The nanobody covers a patch of the probable chemoreceptor glutamine deamidase CheD where an exposed strand lies beside a helix. Its CDR3 loop pairs with that strand, backbone to backbone, while CDR2 rests against the helix. Every structure here is modelled, and every effect on binding comes from calculation rather than experiment.

The target sequence: MDASSAGRIRVGVADMAVTADGRPIVTSGLGSCVAIAVHDGSGVAGLLHAMLPEAPPDVDQPPKYVDSGVDALLSELRSLGADPDGYTAKVAGGASMLDLGNGSPVGDKNVAAAKSVLSEVGMTVAAAETGGEAGRSVTLDSRTGALTIKRVDSEETTI

The starting nanobody: EVQLLESGGGLVQAGDSLRLSCAASGRTSSIGSMGWFRQAPGKEREFVAAIGVITGRTYYADSVKGRFTISRDNAKNTVYLQMNSLKPEDTAIYYCAAAHAIILGSYPPAESFDYWGQGTQVTVSS

Predicted structure:
């Protein structure tokens, strides 16, 4: 039994959460989706679980897309008093699941979008665990910014 | 240490409107998100709408988008759900929920919300 689960903040697909209260933020089901974690160095943190790289012009579900989701994530971090000078970004996910289709895997597009969007706002990806063929779950320690990644095919990794 | 009290439920005809209210009391200054969930008989509790308390961003489940509007009166610590064009499938117990974290998206999990009201029944007859 994970004793911290009563205090964990769970993020679903196409959702996000931000907190300043020290609770970890968790998400699972990262196949081709990407998780984007941002921590401000002082205990304000957020986690985005995005499905697709680019939003349509009149987006009504910003967290579904990497570009609109990062914009919303940064806006909500600022509303909790985050210090953008201290931002650190980390990315996980973007696997190529069993793909019988066109050979343009959404996972690769999501990872590229995460890097591009974060670069446009003046951030670099400080650490990443992306690609491959395995699904992932992640836990963001909102106090420290540590991102723990569990892949279905390997041991836990903390970045 | 936050209490949520819903009101405004009742029995209405299909096509009618109803406005639900949720009054928050206690240590409300730390609340980052408020919203509404509903539960029909024999079904899981499902997300309806949420509002970020500081930014005012609103999010809706697809099934209610365009018919329901969530709003907040900061002076009264009260959140409203205006439900227009009601259908029999909207019949449910409606629960107010609040969280310290800011939780936004069309499918936020219920377990991420920290406080819950007792619920108010909405019944829509055909």
């Amino acid at each position: 039994m994970d004793a911290s689960s009563a205090g964990r903040i769970r993020v679903g697909v196409a959702d996000m959460a931000v907190t300043a209260d020290g609770r970890p933020i968790v998400t699972s089901g990262l196949g081709s989706c990407v998780a984007i974690a941002v921590h401000d160095g002082s205990g304000v943190a957020g986690l985005l679980h995005a499905m697709l790289p680019e939003a349509p012009p009149d987006v009504d579900q910003p967290p579904k897309y990497v570009d609109s989701g990062v914009d919303a994530l940064l806006s909500e971090l600022r509303s909790l008093g985050a210090d953008p000078d201290g931002y650190t970004a980390k990315v996980a996910g973007g696997a190529s699941m069993l793909d019988l289709g066109n050979g343009s895997p959404v996972g690769d597009k999501n990872v590229a979008a995460a890097k591009s969007v974060l670069s446009e706002v003046g951030m670099t990806v400080a650490a990443a665990e992306t690609g491959g063929e395995a699904g992932r779950s992640v836990t963001l320690d909102s106090r420290t910014g540590a991102l723990t990644i569990k892949r279905v095919d390997s041991e836990e990794t903390t970045i | 240490e936050v209490q949520l009290l819903e009101s405004g439920g009742g029995l209405v005809q299909a096509g009618d409107s109803l406005r639900l209210s949720c009054a928050a009391s206690g240590r409300t200054s730390s609340i980052g998100s408020m919203g509404w969930f509903r539960q029909a008989p024999g079904k899981e509790r499902e997300f309806v709408a949420a509002i970020g308390v500081i930014t005012g961003r609103t999010y809706y489940a697809d099934s209610v988008k365009g018919r329901f509007t969530i709003s907040r009166d900061n002076a009264k610590n009260t959140v409203y759900l205006q439900m227009n064009s009601l259908k029999p499938e909207d019949t449910a117990i409606y629960y107010c929920a609040a969280a310290h974290a800011i939780i936004l998206g069309s499918y936020p999990p219920a377990e991420s919300f920290d406080y819950w009201g007792q619920g108010t029944q909405v019944t829509v007859s055909s």

Numbering is sequential along each chain and follows no antibody scheme. Each trial mutates the best binder so far, called the working design, and is compared with it.

## Trial 1: P108

Is P108->I tolerated without loss of affinity? No, predicted affinity falls. This CDR3 proline only grazes target D15, and the isoleucine variant cannot be placed reliably. Proline restricts the backbone, so its value may lie in shaping the loop. The starting nanobody remains the working design.

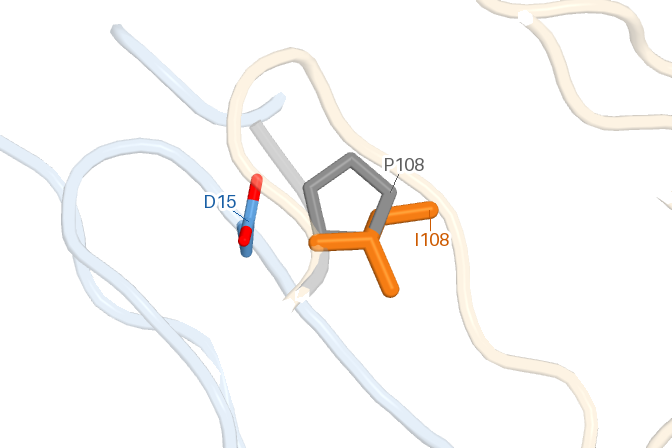
P108->I beside target D15, with the old side chain in gray, the new one in orange and the target in blue. In every panel, a dashed line is a polar contact in that particular model; the discussion ignores those that don't recur across predictions.

## Trial 2: I54 and P108

How would you describe the impact of I54->R + P108->S on binding? Negligible, the prediction suggests. In CDR2, arginine rests against target S79 as isoleucine does, while in CDR3, serine turns a glancing contact with target D15 into a backbone hydrogen bond. The mutations could each be neutral or could cancel out, and neither is kept.

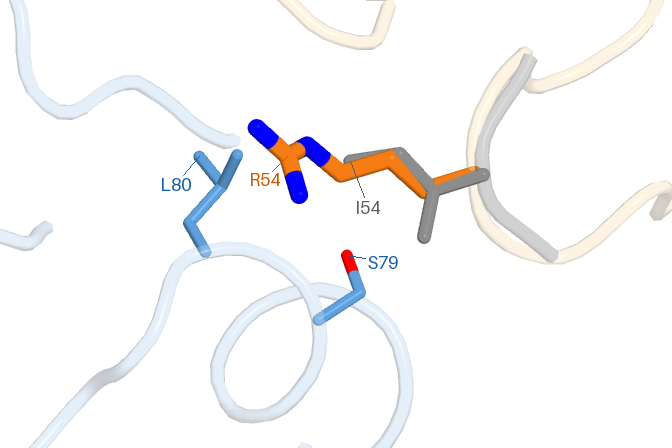
I54->R with target S79 and L80.

## Trial 3: R57

Would R57->K be a step backward for this binder? Yes, modelled binding worsens sharply. The CDR2 arginine lies against A72 on the target helix and forms a salt bridge with target E76, whereas the lysine variant has no dependable pose. Both side chains are positive, so preserving charge is no guarantee of a safe swap. Arginine stays.

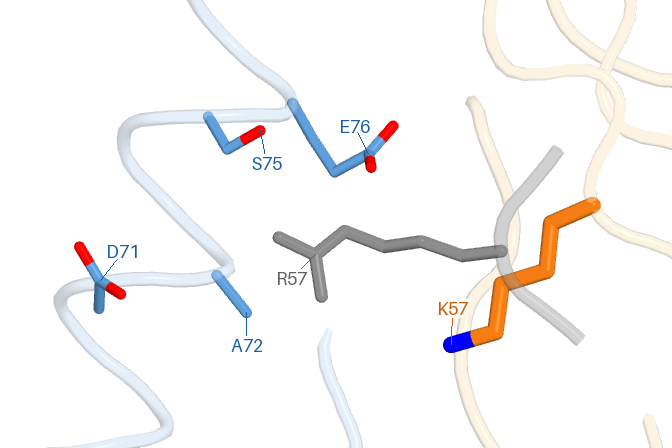
R57->K with target D71, A72, S75 and E76.

## Trial 4: T55

Can you tell me whether T55->R affects how the binder binds? It seems to: predicted binding weakens. This CDR2 threonine nestles against target E76 and hydrogen-bonds to it. Arginine might look like a good partner for glutamate, but the variant's placement is uncertain, perhaps because a long side chain cannot reproduce that close fit. We keep threonine.

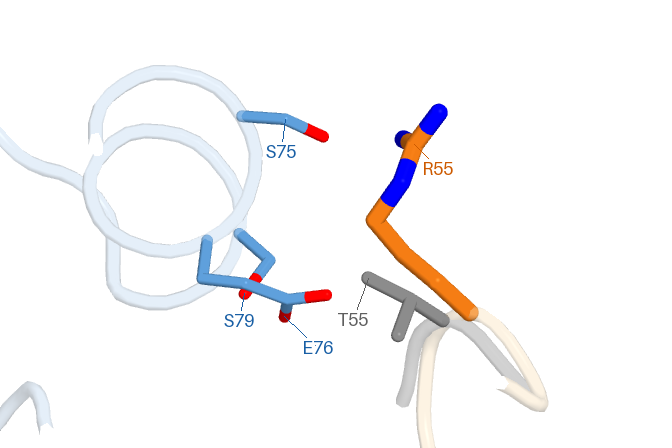
T55->R with target S75, E76 and S79.

## Trial 5: G105 and P108

Does G105->D + P108->M weaken or strengthen association with the target? It greatly weakens the computed association. In CDR3, G105 brushes target A14 and D15, and P108 also skims D15; the variant finds no convincing pose. Aspartate could repel D15, and losing both glycine and proline could reshape the loop, but we cannot separate these effects. Both mutations are dropped.

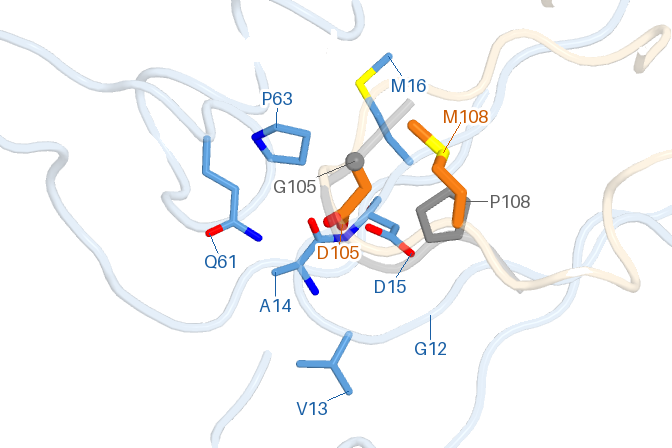
G105->D + P108->M laid onto the working design's pose, near target A14, D15 and M16.

## Trial 6: S112

Is S112->N tolerated without loss of affinity? Yes, and predicted affinity even improves greatly. The CDR3 serine hydrogen-bonds to the backbone of target R10. Asparagine keeps that bond and also packs against target I9 and R10, so its larger amide plausibly fits this strand better.

Elsewhere, binder R57 gains packing with target E76 and binder L104 with target M16, while binder Y107 loses its backbone hydrogen bond to target D15. This variant becomes the working design.

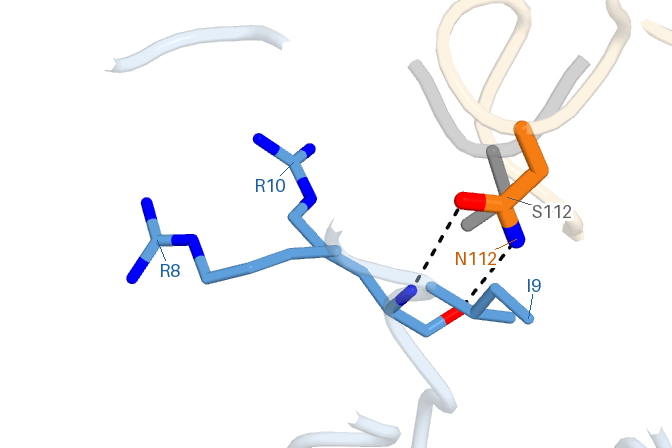
S112->N with target R8, I9 and R10.

## Trial 7: A101 and L104

What impact would you expect from A101->Q + L104->Y? A strongly negative one, by the prediction. In CDR3, A101 touches target I9, while L104 pairs its backbone with target M16 and packs against M16 and target E76. The variant cannot be positioned with confidence. Larger side chains may crowd the strand pairing, though either mutation could be responsible, and neither is kept.

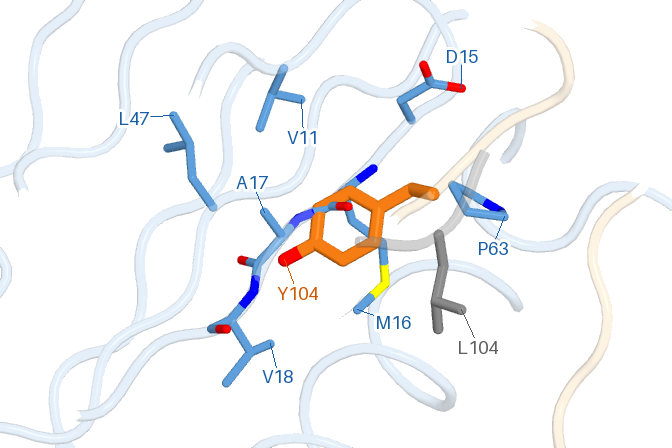
L104->Y laid onto the working design's pose, near target M16, A17 and V18.

## Trial 8: R57

Would R57->S be a step backward? No, in the model it is more like standing still. Arginine here makes salt bridges to target D71 and E76 and lies against A72 and E76. Serine replaces all this with a hydrogen bond to E76, and binder A101 loses touch with target I9. The salt bridges therefore seem dispensable, which leaves lysine's poor showing unexplained. The working design is unchanged.

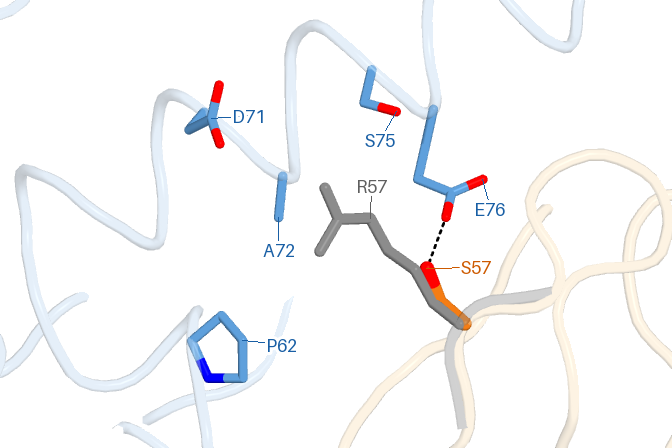
R57->S with target D71, A72 and E76.

## Trial 9: G32

Does G32->K weaken or strengthen the association? It is predicted to strengthen it. This CDR1 glycine has no lasting target contact, but lysine reaches L80 on the target helix, probably using the hydrocarbon part of its side chain. Binder A101 and I102 also gain packing with target T19 and V18 respectively, while binder P109 loses its packing with target R10. We carry K32 forward.

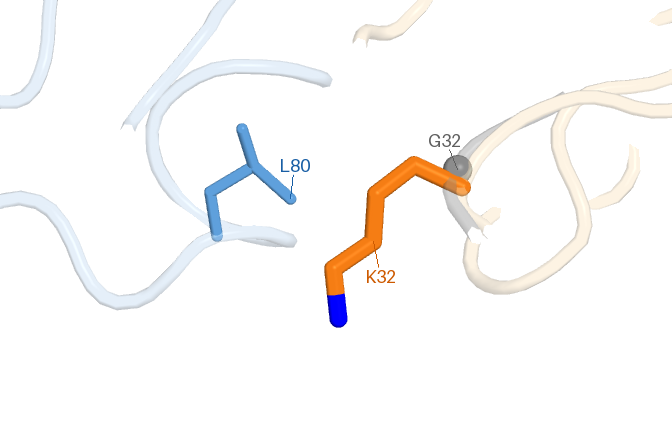
G32->K beside target L80.

## Trial 10: P108

Can you tell me whether P108->S alone affects binding? It seems to: computed binding weakens. Serine, like proline, only grazes target D15, and binder E111 actually gains packing and a salt bridge with target R10. The contacts do not explain the loss, although a looser loop might. Proline stays.

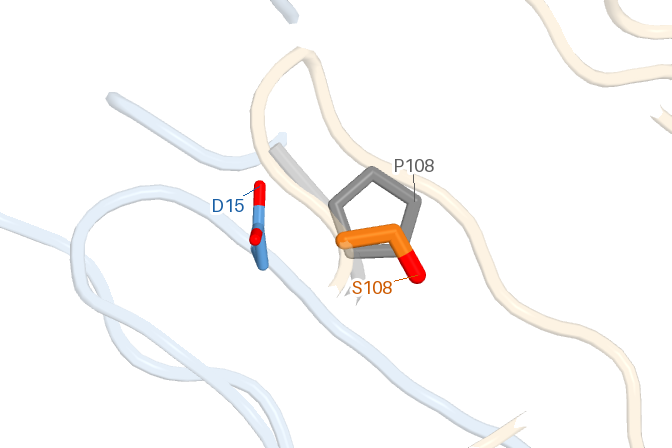
P108->S beside target D15.

## Trial 11: H100 and L104

Is H100->D + L104->K tolerated without loss of affinity? No, predicted affinity drops steeply. H100 in CDR3 lightly touches target D21 and R23, while L104 pairs with the backbone of target M16 and leans on target E76. No trustworthy pose emerges for the variant. Placing lysine's charge near nonpolar strand residues may be costly, but its effect is not isolated. Both mutations are discarded.

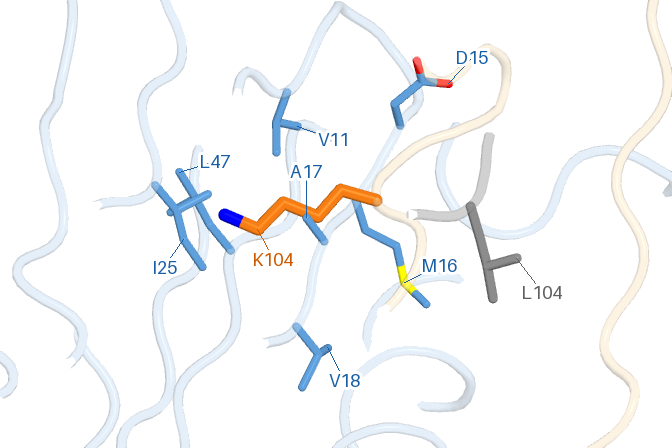
L104->K laid onto the working design's pose, near target M16, A17 and V18.

## Trial 12: A101 and L104

How would you describe the impact of A101->W + L104->K? Most likely very negative, going by the calculation. A101 now sits against target T19 and L104 still meets target M16 and E76, but the variant's contacts cannot be assigned. The recurrence of L104->K casts suspicion on lysine, although tryptophan's bulk could also disrupt the fit. The working design stands.

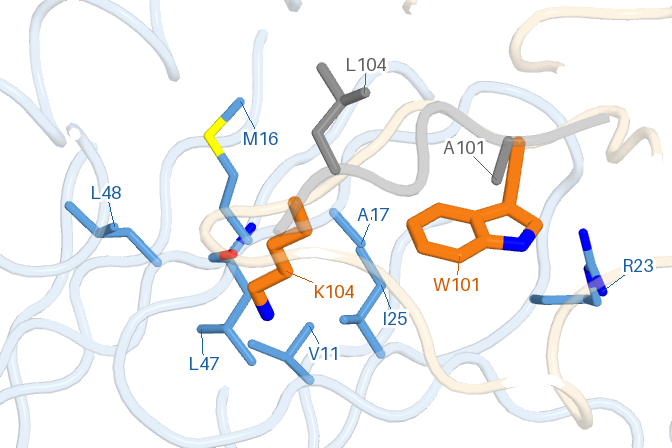
A101->W + L104->K laid onto the working design's pose, near target M16, A17, R23 and I25.

## Trial 13: I102

Would I102->M set this binder back? Yes, predicted binding becomes much worse. Methionine preserves this CDR3 position's backbone pairing with target V18 and its packing against target V18 and L80. It loses the packing with target E76, however, and binder S106 loses a hydrogen bond to target Q61. Branched isoleucine may fill the space between strand and helix better than flexible methionine, and we retain it.

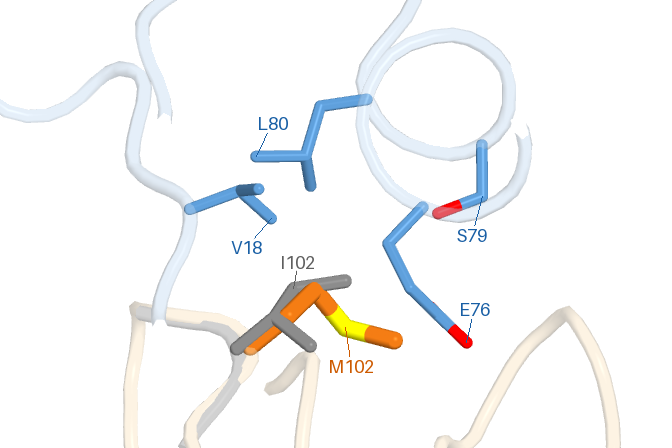
I102->M with target V18, E76, S79 and L80.

## Trial 14: I54 and R57

Does I54->N + R57->S affect how the binder binds? In the prediction, it doesn't appear to. Asparagine stays against target S79 and adds a hydrogen bond to its backbone. Serine trades arginine's packing and its salt bridges to target D71 and E76 for a hydrogen bond to E76. Gains and losses may balance, and the pair is not adopted.

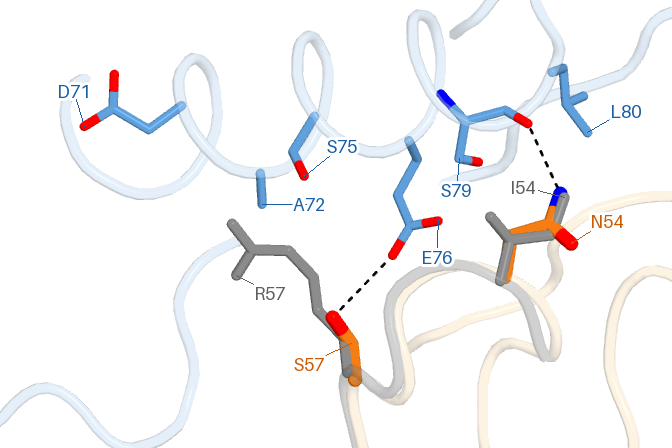
I54->N + R57->S with target D71, A72, E76 and S79.

## Trial 15: H100 and Y107

Does H100->E + Y107->N weaken or strengthen the association? It strengthens the modelled association. Where histidine skims target D21 and R23, glutamate brings a like charge close to D21, which is normally unfavorable. Further along CDR3, asparagine brushes target D15 just as tyrosine does. These contacts do not account for the gain, and neither mutation can claim it alone. Both enter the working design.

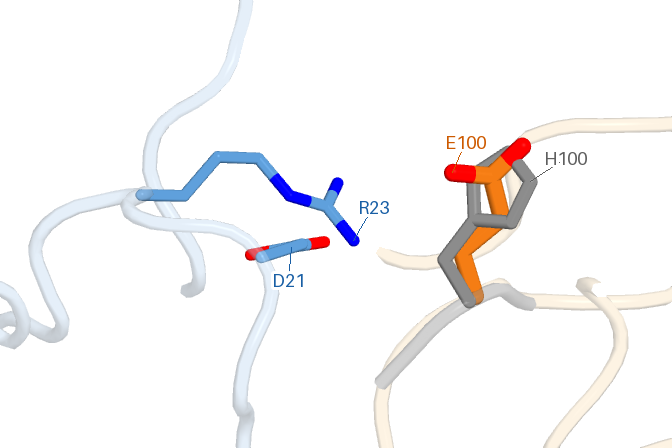
H100->E with target D21 and R23.

## Trial 16: R57 and P109

Is R57->S + P109->A tolerated without loss of affinity? Yes, and computed affinity even rises. Serine gives up arginine's packing on the target helix and its salt bridge to E76, keeping only a faint contact with that glutamate. In CDR3, alanine grazes target R10 as proline does.

Meanwhile, binder S106 gains hydrogen bonds to the backbone of target A14 and swaps a hydrogen bond to target Q61 for packing, and binder A101 loses packing with target I9. CDR3 may be settling differently along the strand. R57->S alone is neutral in an earlier design, but P109->A is never isolated, so the credit goes to the pair, and both are kept.

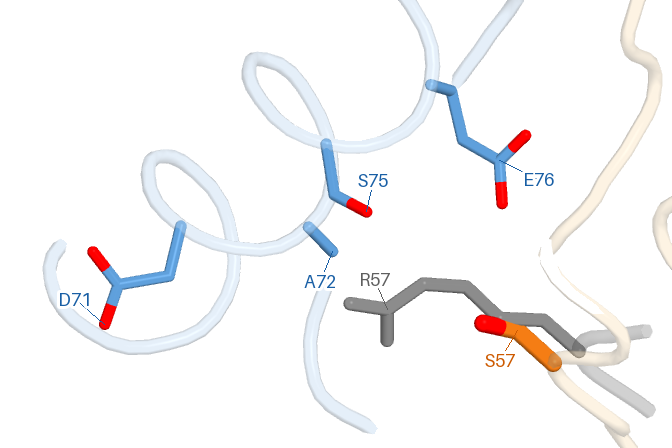
R57->S with target D71, A72, S75 and E76.

## What CheD asks of a binder

The best design overall carries G32->K + R57->S + H100->E + Y107->N + P109->A + S112->N, and its predicted binding is far better than that of the starting nanobody.

Its sequence: EVQLLESGGGLVQAGDSLRLSCAASGRTSSIKSMGWFRQAPGKEREFVAAIGVITGSTYYADSVKGRFTISRDNAKNTVYLQMNSLKPEDTAIYYCAAAEAIILGSNPAAENFDYWGQGTQVTVSS

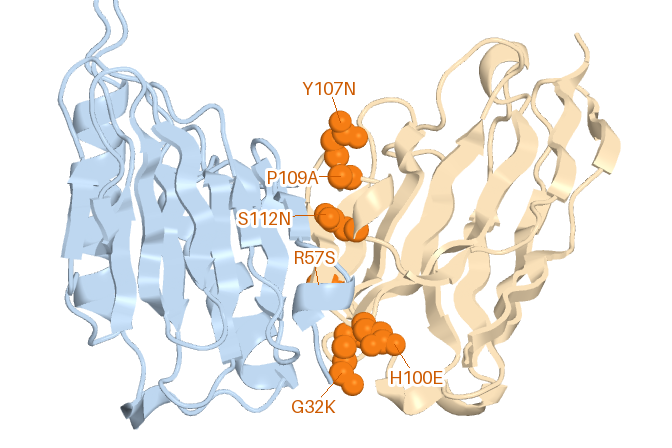
The whole final complex, with the target in pale blue, the binder in pale orange and the side chains that differ from the start as orange spheres.

The predictions favor a CDR3 whose backbone pairs with the target strand: binder I102 with V18, L104 with M16 and S106 with A14. They prefer branched isoleucine at 102, proline at 108 and an asparagine at 112 that both hydrogen-bonds and packs. Keeping 101 and 105 small and 104 a leucine also looks prudent, though that evidence comes from paired mutations, as does the support for E100, N107 and A109.

On the target helix, they favor a short hydrogen-bonding threonine at binder position 55 and a side chain at 32 that reaches target L80, as lysine does. Position 54 seems permissive, and 57 accepts arginine or serine. Around this core, binder Y59 lies against target P62 and P63, and binder K65, E111 and D114 form modelled salt bridges with target D60, R10 and R23 respectively, although no trial mutates them.

The predictions advise against lysine at 57, arginine at 55, methionine at 102, and bulky or charged replacements within the strand-pairing stretch. Close fit appears to matter more on this surface than matching charges.